# Mutating a minibinder against a Sulfitobacter MarR-type protein

The binder covered a surface of helices, short strands and loops on the HTH marR-type domain-containing protein from Sulfitobacter, where hydrophobic side chains lay among charged ones. All structures and outcomes here were computed, and none was tested experimentally.

Target sequence, possibly a single domain: MQNGTRWIYQSVLNILHRRGYEALTLPQLSFLASLDCGQTQASKVAERLGITRQAVYRTTTDLQDQGFLVLEPNPLQRNQKRIGMTDRGMVLATDARAALSEAETAFARRAGLDSIEELRGWLNVDLGAPL

Starting binder, 87 residues: SNFGSVPVDDLDSVLDPDDPDNYLQMVFVDLGKGHEAIVMPNFEIKGYRIKIVSRDADGKVKLLDRTYDVKPSELKSKIKEIIKELQ

This is the structural model for those sequences.
């Protein structure tokens, strides 16, 4: 299923590029797909993704420069930063969710799967609100 | 998690207001009339923020200049109010 996940994310990326998000890269899309709204801590994001906190900050800064994310102090946990989403990031998330649904439907059809829900169980993919 | 829009009556089953650190995510709720609500955590009030997106005839997504901040117990009723206002 790892090749299927890569195919799906590349398909989403291709769709998003056509929708005007031309600067997005596959690693950036993967990063966004792995975020949860409740992930306000870079250390937890790093643990989830299996990368360093420095890489989380670097990727967040790149996406902030594109206007999609913001990295801000966490007032409840003074040693932690939280990842927030801008208005442009919310529009991107909406477009990405539609693109993912399109890509998953095409993948399921080509792979002979019975439903999108079966595919999601296999991929464990959640494009819910990252933070 | 649900890749489609979540029905308003199912919001309690997909959102967990008691676990804001582990599993808070953007949830999309279909409002009808080409609109969706984006529901996300608002830690300042221990509740939710609701933003509204619309899609015009050309498929262009716009984020409306409306924001609602609600306690968890108010989430469903606020979404239902918004649906009625769009009628």
């Amino acid at each position: 299923m790892q090749n299927g996940t890569r195919w799906i994310y590349q398909s989403v990326l291709n769709i998003l590029h056509r929708r005007g998000y031309e600067a997005l890269t596959l690693p950036q899309l993967s990063f966004l797909a792995s975020l949860d709204c409740g992930q306000t801590q870079a250390s937890k994001v790093a643990e989830r993704l299996g990368i360093t906190r420095q890489a989380v900050y670097r990727t967040t800064t790149d996406l902030q420069d594109q206007g999609f994310l913001v990295l801000e102090p966490n007032p409840l946990q003074r040693n932690q930063k939280r990842i927030g989403m801008t208005d442009r990031g919310m529009v991107l998330a909406t477009d990405a969710r539609a693109a993912l649904s399109e890509a998953e439907t095409a993948f399921a059809r080509r792979a002979g799967l019975d439903s999108i829900e079966e595919l999601r169980g296999w991929l464990n993919v959640d494009l819910g609100a990252p933070l | 998690s649900n890749f489609g829009s979540v029905p308003v009556d199912d919001l309690d089953s997909v959102l967990d207001p008691d676990d804001p650190d582990n599993y808070l995510q953007m949830v999309f709720v279909d409002l009808g009339k080409g609109h969706e609500a984006i529901v996300m955590p608002n830690f300042e009030i221990k509740g939710y923020r609701i933003k509204i997106v619309s899609r015009d005839a050309d498929g262009k997504v716009k984020l409306l200049d409306r924001t609602y901040d609600v306690k968890p117990s108010e989430l469903k009723s606020k979404i239902k109010e918004i649906i009625k206002e769009l009628q």

Each step mutated the incumbent, the best design up to that point, and was compared with it.

## Step 1: S5->V and F28->W

Binder loop residue S5 grazed target R97, while F28, in the first strand, lay against target A93, T94 and R97. The pair was predicted to stabilize the complex and was carried forward. V5 packed on R97, and W28 kept the old contacts while hydrogen-bonding to T94. Either may have helped by covering this helix more fully.

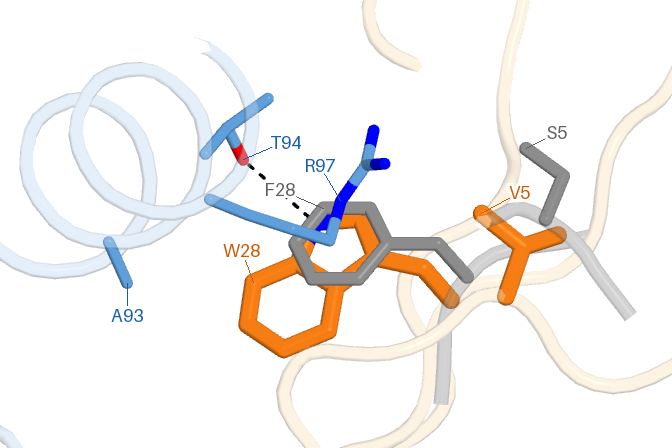
S5->V and F28->W beside target A93, T94 and R97, with old side chains gray, new ones orange and target residues blue. These views use one predicted model apiece and draw its polar contacts as dashes; some don't hold up in repeat predictions, and the text doesn't count them.

## Step 2: V61->P

In the binder's fourth strand, V61 rested on target V91, T94 and D95. Predicted binding was essentially unchanged, so valine stayed. Although the pose shifted, proline met the same residues, suggesting that another compact, nonpolar side chain could serve.

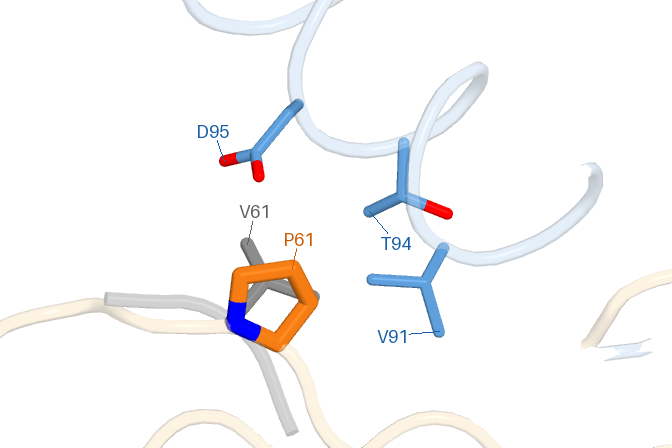
V61->P beside target V91, T94 and D95.

## Step 3: F3->Y, K51->E and D58->F

Binder loop residue F3 touched target A33 and R97. K51, in the third strand, formed a salt bridge with target D87 and lay on M90, while D58 had no steady partner. These mutations were expected to reduce affinity greatly and were discarded. In a shifted pose, Y3 only brushed R97, F58 found no partner, and E51 retained M90 but lost the bridge. Placing an acid near D87 plausibly contributed, and new contacts with target C37 and D95 did not compensate.

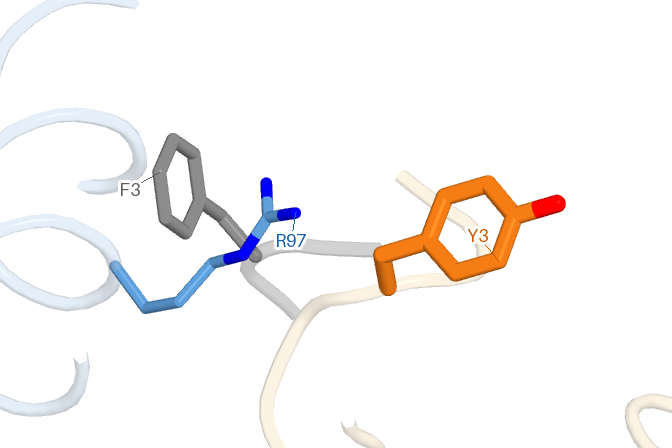
F3->Y near target R97, with the old binder superimposed on the new pose.

## Step 4: Q25->K

Binder loop residue Q25 made glancing contact with target D36. Predicted binding was stronger with lysine, giving a new incumbent. K25 settled against target G38 and the pose shifted, pairing binder D21 with target K44 and bringing binder Y23 onto target L76. The benefit may have come from this reseating, since K25 itself formed no salt bridge.

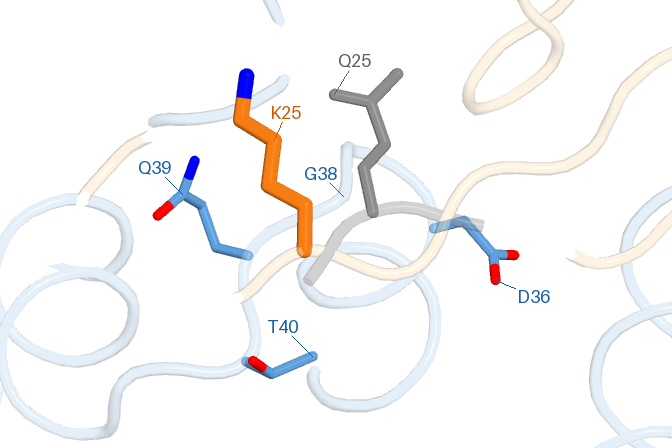
Q25->K beside target D36, G38, Q39 and T40.

## Step 5: V14->K and Y23->W

V14, in the binder's first helix, had no steady target contact, and Y23 leaned on target L76. Expected affinity was about the same, and the incumbent remained. K14 stayed clear of the target. W23 additionally reached target P75 and R82, but binder F43 lost both, so the larger ring apparently just took over existing contacts.

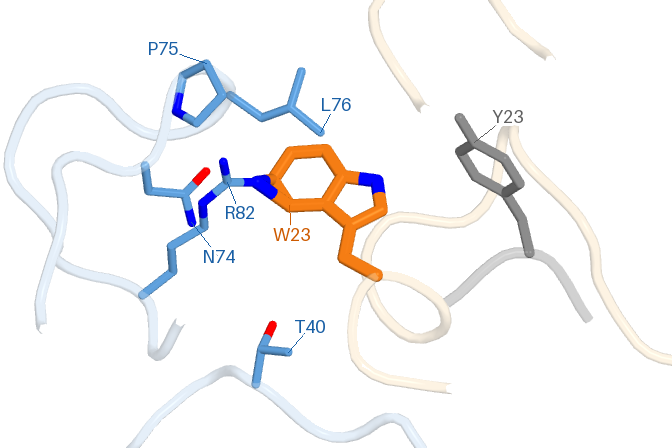
Y23->W near target P75, L76 and R82, with the old binder superimposed on the new pose.

## Step 6: S1->K, L24->Q and W28->A

Binder S1 was free of steady contacts. Loop residue L24 touched target Q41 and L76 and made a backbone hydrogen bond to T40, while W28 engaged A93, T94 and R97. The combination was predicted to destabilize the complex and was dropped. K1 skimmed target D36 and C37, and Q24 gained hydrogen bonds but lost L76. A28 retained only R97, making removal of the large ring a likely cause.

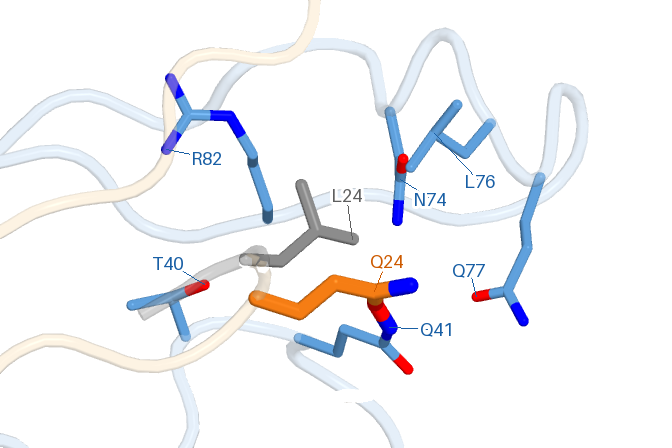
L24->Q among target T40, Q41, N74 and L76.

## Step 7: K51->R and V61->K

Binder K51 engaged target D87 and M90, and V61 covered V91, T94 and D95. Predicted binding weakened, so neither mutation was kept. R51 preserved the salt bridge but left M90. K61 held only T94 and brought positive charge near target R97, probably a poor exchange for valine's compact fit.

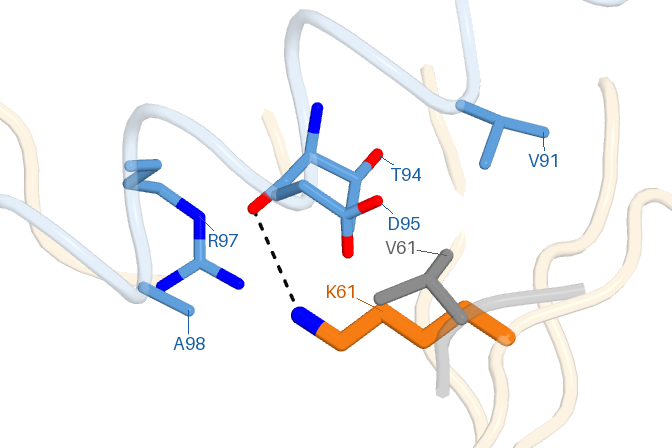
V61->K near target V91, T94, D95 and R97.

## Step 8: S1->V and L24->M

Binder S1 lacked a steady partner, whereas L24 sat against target T40, Q41 and L76. The mutations were expected to reduce affinity and were rejected. V1 remained unengaged. M24 left Q41 and L76 for target Q39 and T40, with its backbone bonding to C37, which suggested a less favorable seating of the loop.

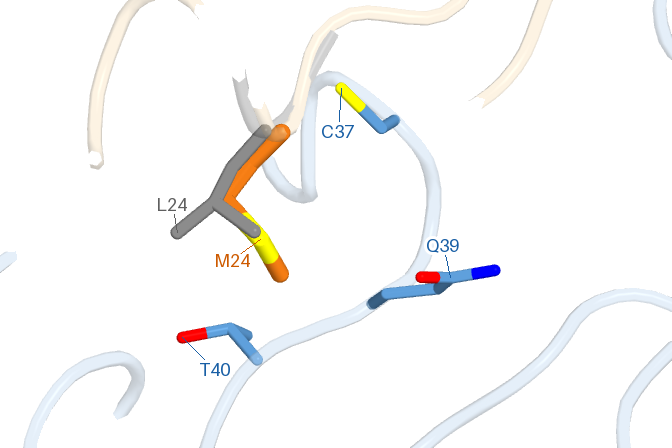
L24->M near target C37, Q39 and T40, with the old binder superimposed on the new pose.

## Step 9: L24->Y and M26->Q

Binder L24 contacted target T40, Q41 and L76, and nearby M26 lay on target M85. The complex was predicted to be less stable, leaving the incumbent in place. Y24 hydrogen-bonded to target N74 but lost L76, and Q26 bonded to G38 through its backbone but lost M85. The polar gains may not have repaid the lost hydrophobic packing.

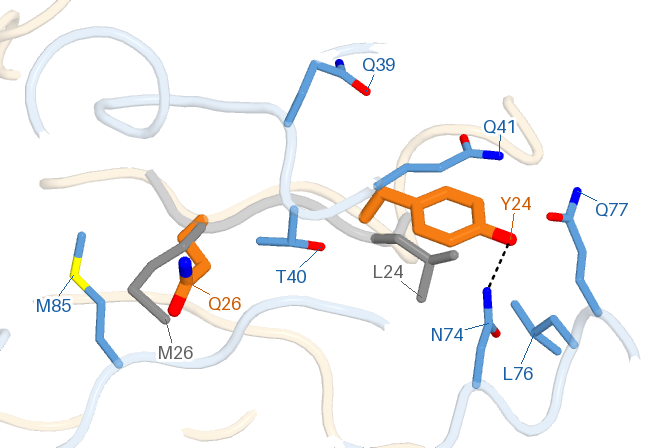
L24->Y and M26->Q near target T40, N74, L76 and M85.

## Step 10: Y23->W, L24->G and G59->E

Binder Y23 and L24 shared target L76, with L24 also meeting T40 and Q41; G59, in the fourth strand, had no steady contact. Predicted binding hardly changed, and the set was not adopted. G24 merely grazed T40, while W23 covered P75, L76 and R82, the last of which binder F43 lost. E59 formed a salt bridge with target R19, albeit close to the like-charged E102. Leucine was thus dispensable here, perhaps because the other mutations compensated.

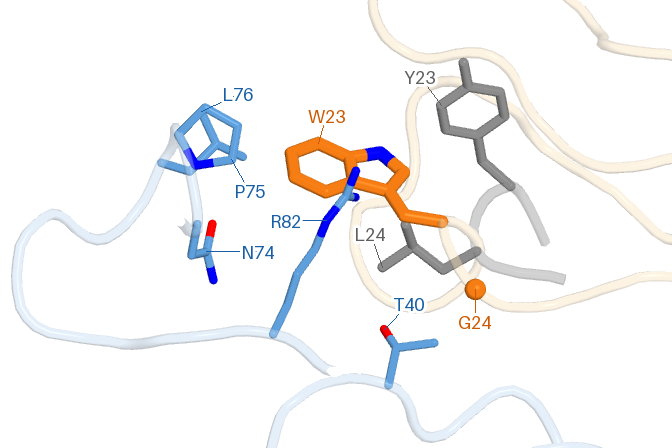
Y23->W and L24->G near target T40, P75, L76 and R82, with the old binder superimposed on the new pose.

## Step 11: G34->N and K80->R

Neither G34, in a binder loop, nor K80, in its second helix, touched the target steadily. The pair had little effect on expected affinity and was set aside. Both replacements stayed off the interface, although binder F43 lost target P75 and R82.

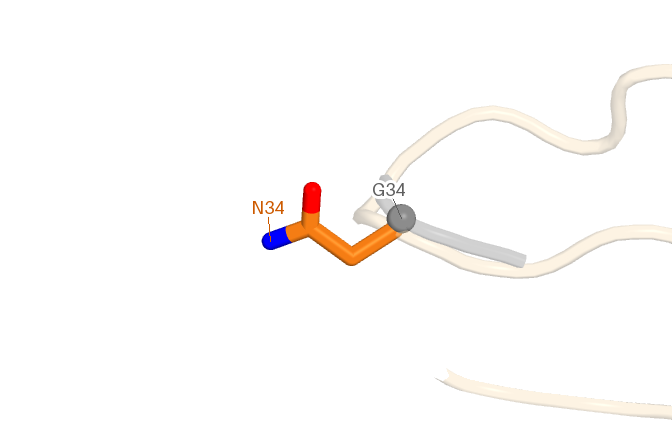
G34->N, with the old binder superimposed on the new pose and no target residue close enough to draw.

## Step 12: E36->Q, I38->M and P41->Y

In the binder's second strand, E36 formed a salt bridge with target R97, I38 touched M90, and P41 had no steady partner. Together, the mutations were expected to enhance affinity, and the design became the incumbent. Q36 hydrogen-bonded to R97, M38 stayed on M90, and Y41 made a backbone hydrogen bond to target R82.

The pose shifted, giving binder Y23 a backbone bond to R82 and bringing binder M26 onto target T40. W28 lost its T94 hydrogen bond but reached M90, which binder M40 left. Removing proline may have freed the strand to fit better, though no mutation was isolated.

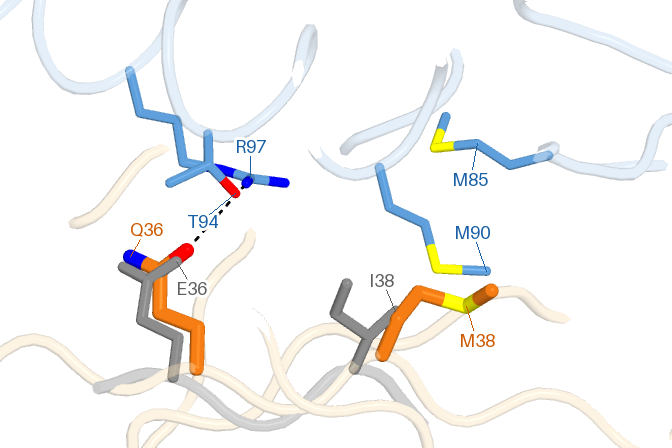
E36->Q and I38->M near target M85, M90, T94 and R97.

## Step 13: W28->F, M38->I and Y41->P

These mutations restored starting residues where binder W28 spanned target M90, A93 and R97, M38 touched M90, and Y41 bonded to R82. Predicted binding was much weaker, and the reversions were discarded. I38 kept M90, but F28 held only R97, and binder positions 23 and 41 lost their bonds to R82. The smaller ring and the proline were therefore the likelier causes.

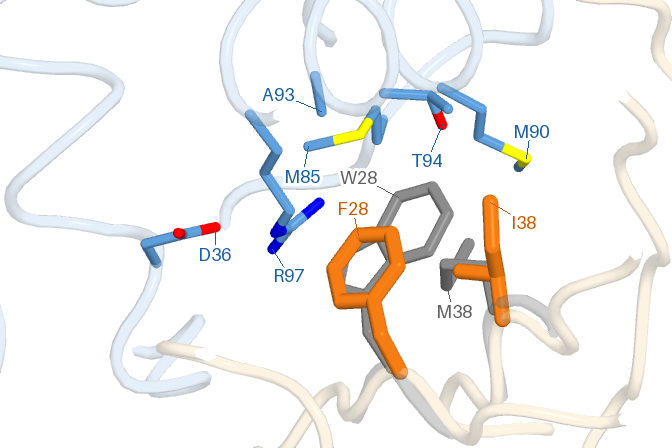
W28->F and M38->I near target M90, A93 and R97.

## Step 14: M26->W, W28->L and V61->L

Binder M26 lay on target T40 and M85, with a backbone bond to G38. W28 covered M90, A93 and R97, and V61 met V91, T94 and D95. The set was predicted to destabilize the complex severely and was abandoned. No reliable binding arrangement emerged, so contacts could not explain the result.

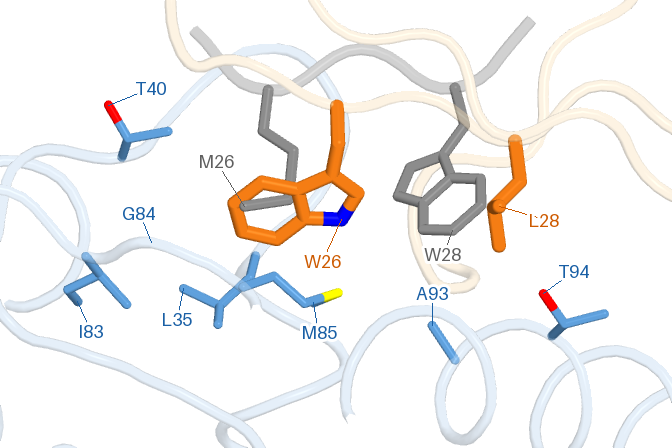
M26->W and W28->L with target T40, M85, A93 and T94.

## Step 15: M26->H and W28->H

Binder M26 again started against target G38, T40 and M85, and W28 against M90, A93 and R97. A large reduction in affinity was expected, and the incumbent stood. H26 kept only M85. H28 hydrogen-bonded to R97 but lost M90 and A93, and binder V53 also left M90. Polar imidazoles probably covered this hydrophobic patch poorly.

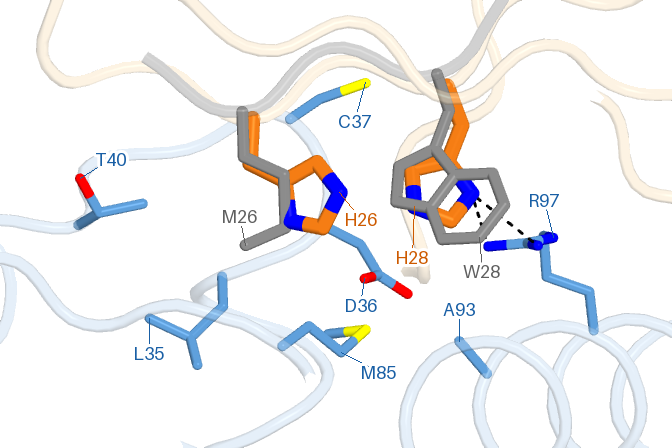
M26->H and W28->H near target T40, M85, A93 and R97.

## Step 16: F43->L and K51->R

Binder loop residue F43 rested on target P75, L76 and R82, while K51 engaged D87 and M90. Predicted binding was comparable, so the incumbent was retained. L43 kept only P75, though neighboring binder residues gained contacts that may have compensated. R51 preserved both partners, pointing toward V61->K as the main liability in step 7.

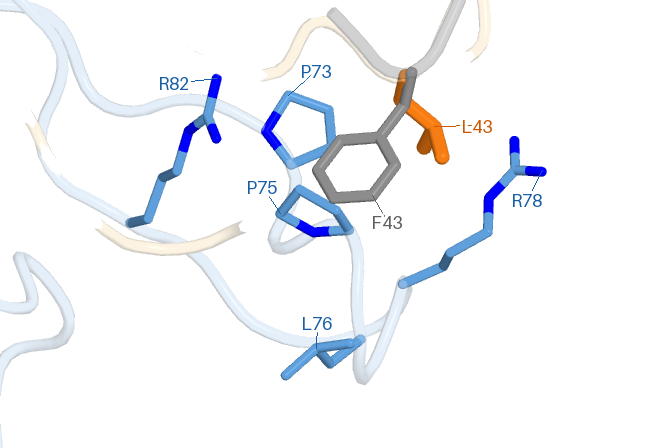
F43->L beside target P75, L76 and R82.

## The resulting design

The best design came from step 12 and carried S5->V, Q25->K, F28->W, E36->Q, I38->M and P41->Y. Its interface was modelled confidently, and its predicted binding was far stronger than that of the starting binder.

Final sequence: SNFGVVPVDDLDSVLDPDDPDNYLKMVWVDLGKGHQAMVMYNFEIKGYRIKIVSRDADGKVKLLDRTYDVKPSELKSKIKEIIKELQ

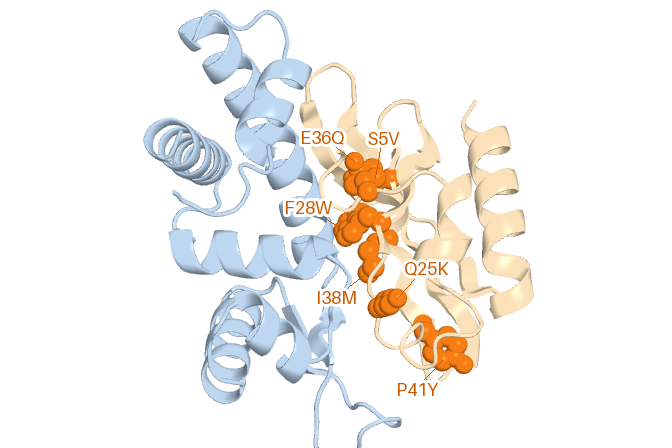
The final complex, with the target pale blue, the binder pale orange and side chains differing from the start as orange spheres.

## What the target wanted from a binder

The predictions favored hydrophobic coverage of target M85 and the helix running from M90 to R97. This came from tryptophan at binder position 28, methionine at 26, a compact nonpolar residue at 61, and support from V5, M38, V53 and L63. They also favored a positive residue at binder 51 facing target D87, and lysine over glutamine at 25. The best design paired neutral Q36 with target R97 and used binder L24, M26, Y23 and Y41 for backbone hydrogen bonds to target T40, G38 and R82. Packing around target P75 and L76 tolerated some redistribution.

The predictions argued against smaller side chains at binder 28, polar or bulky ones at 26, an acid at 51, lysine at 61, methionine at 24 and a return to proline at 41. Each of these was tried alongside other mutations, so its individual cost remained an inference.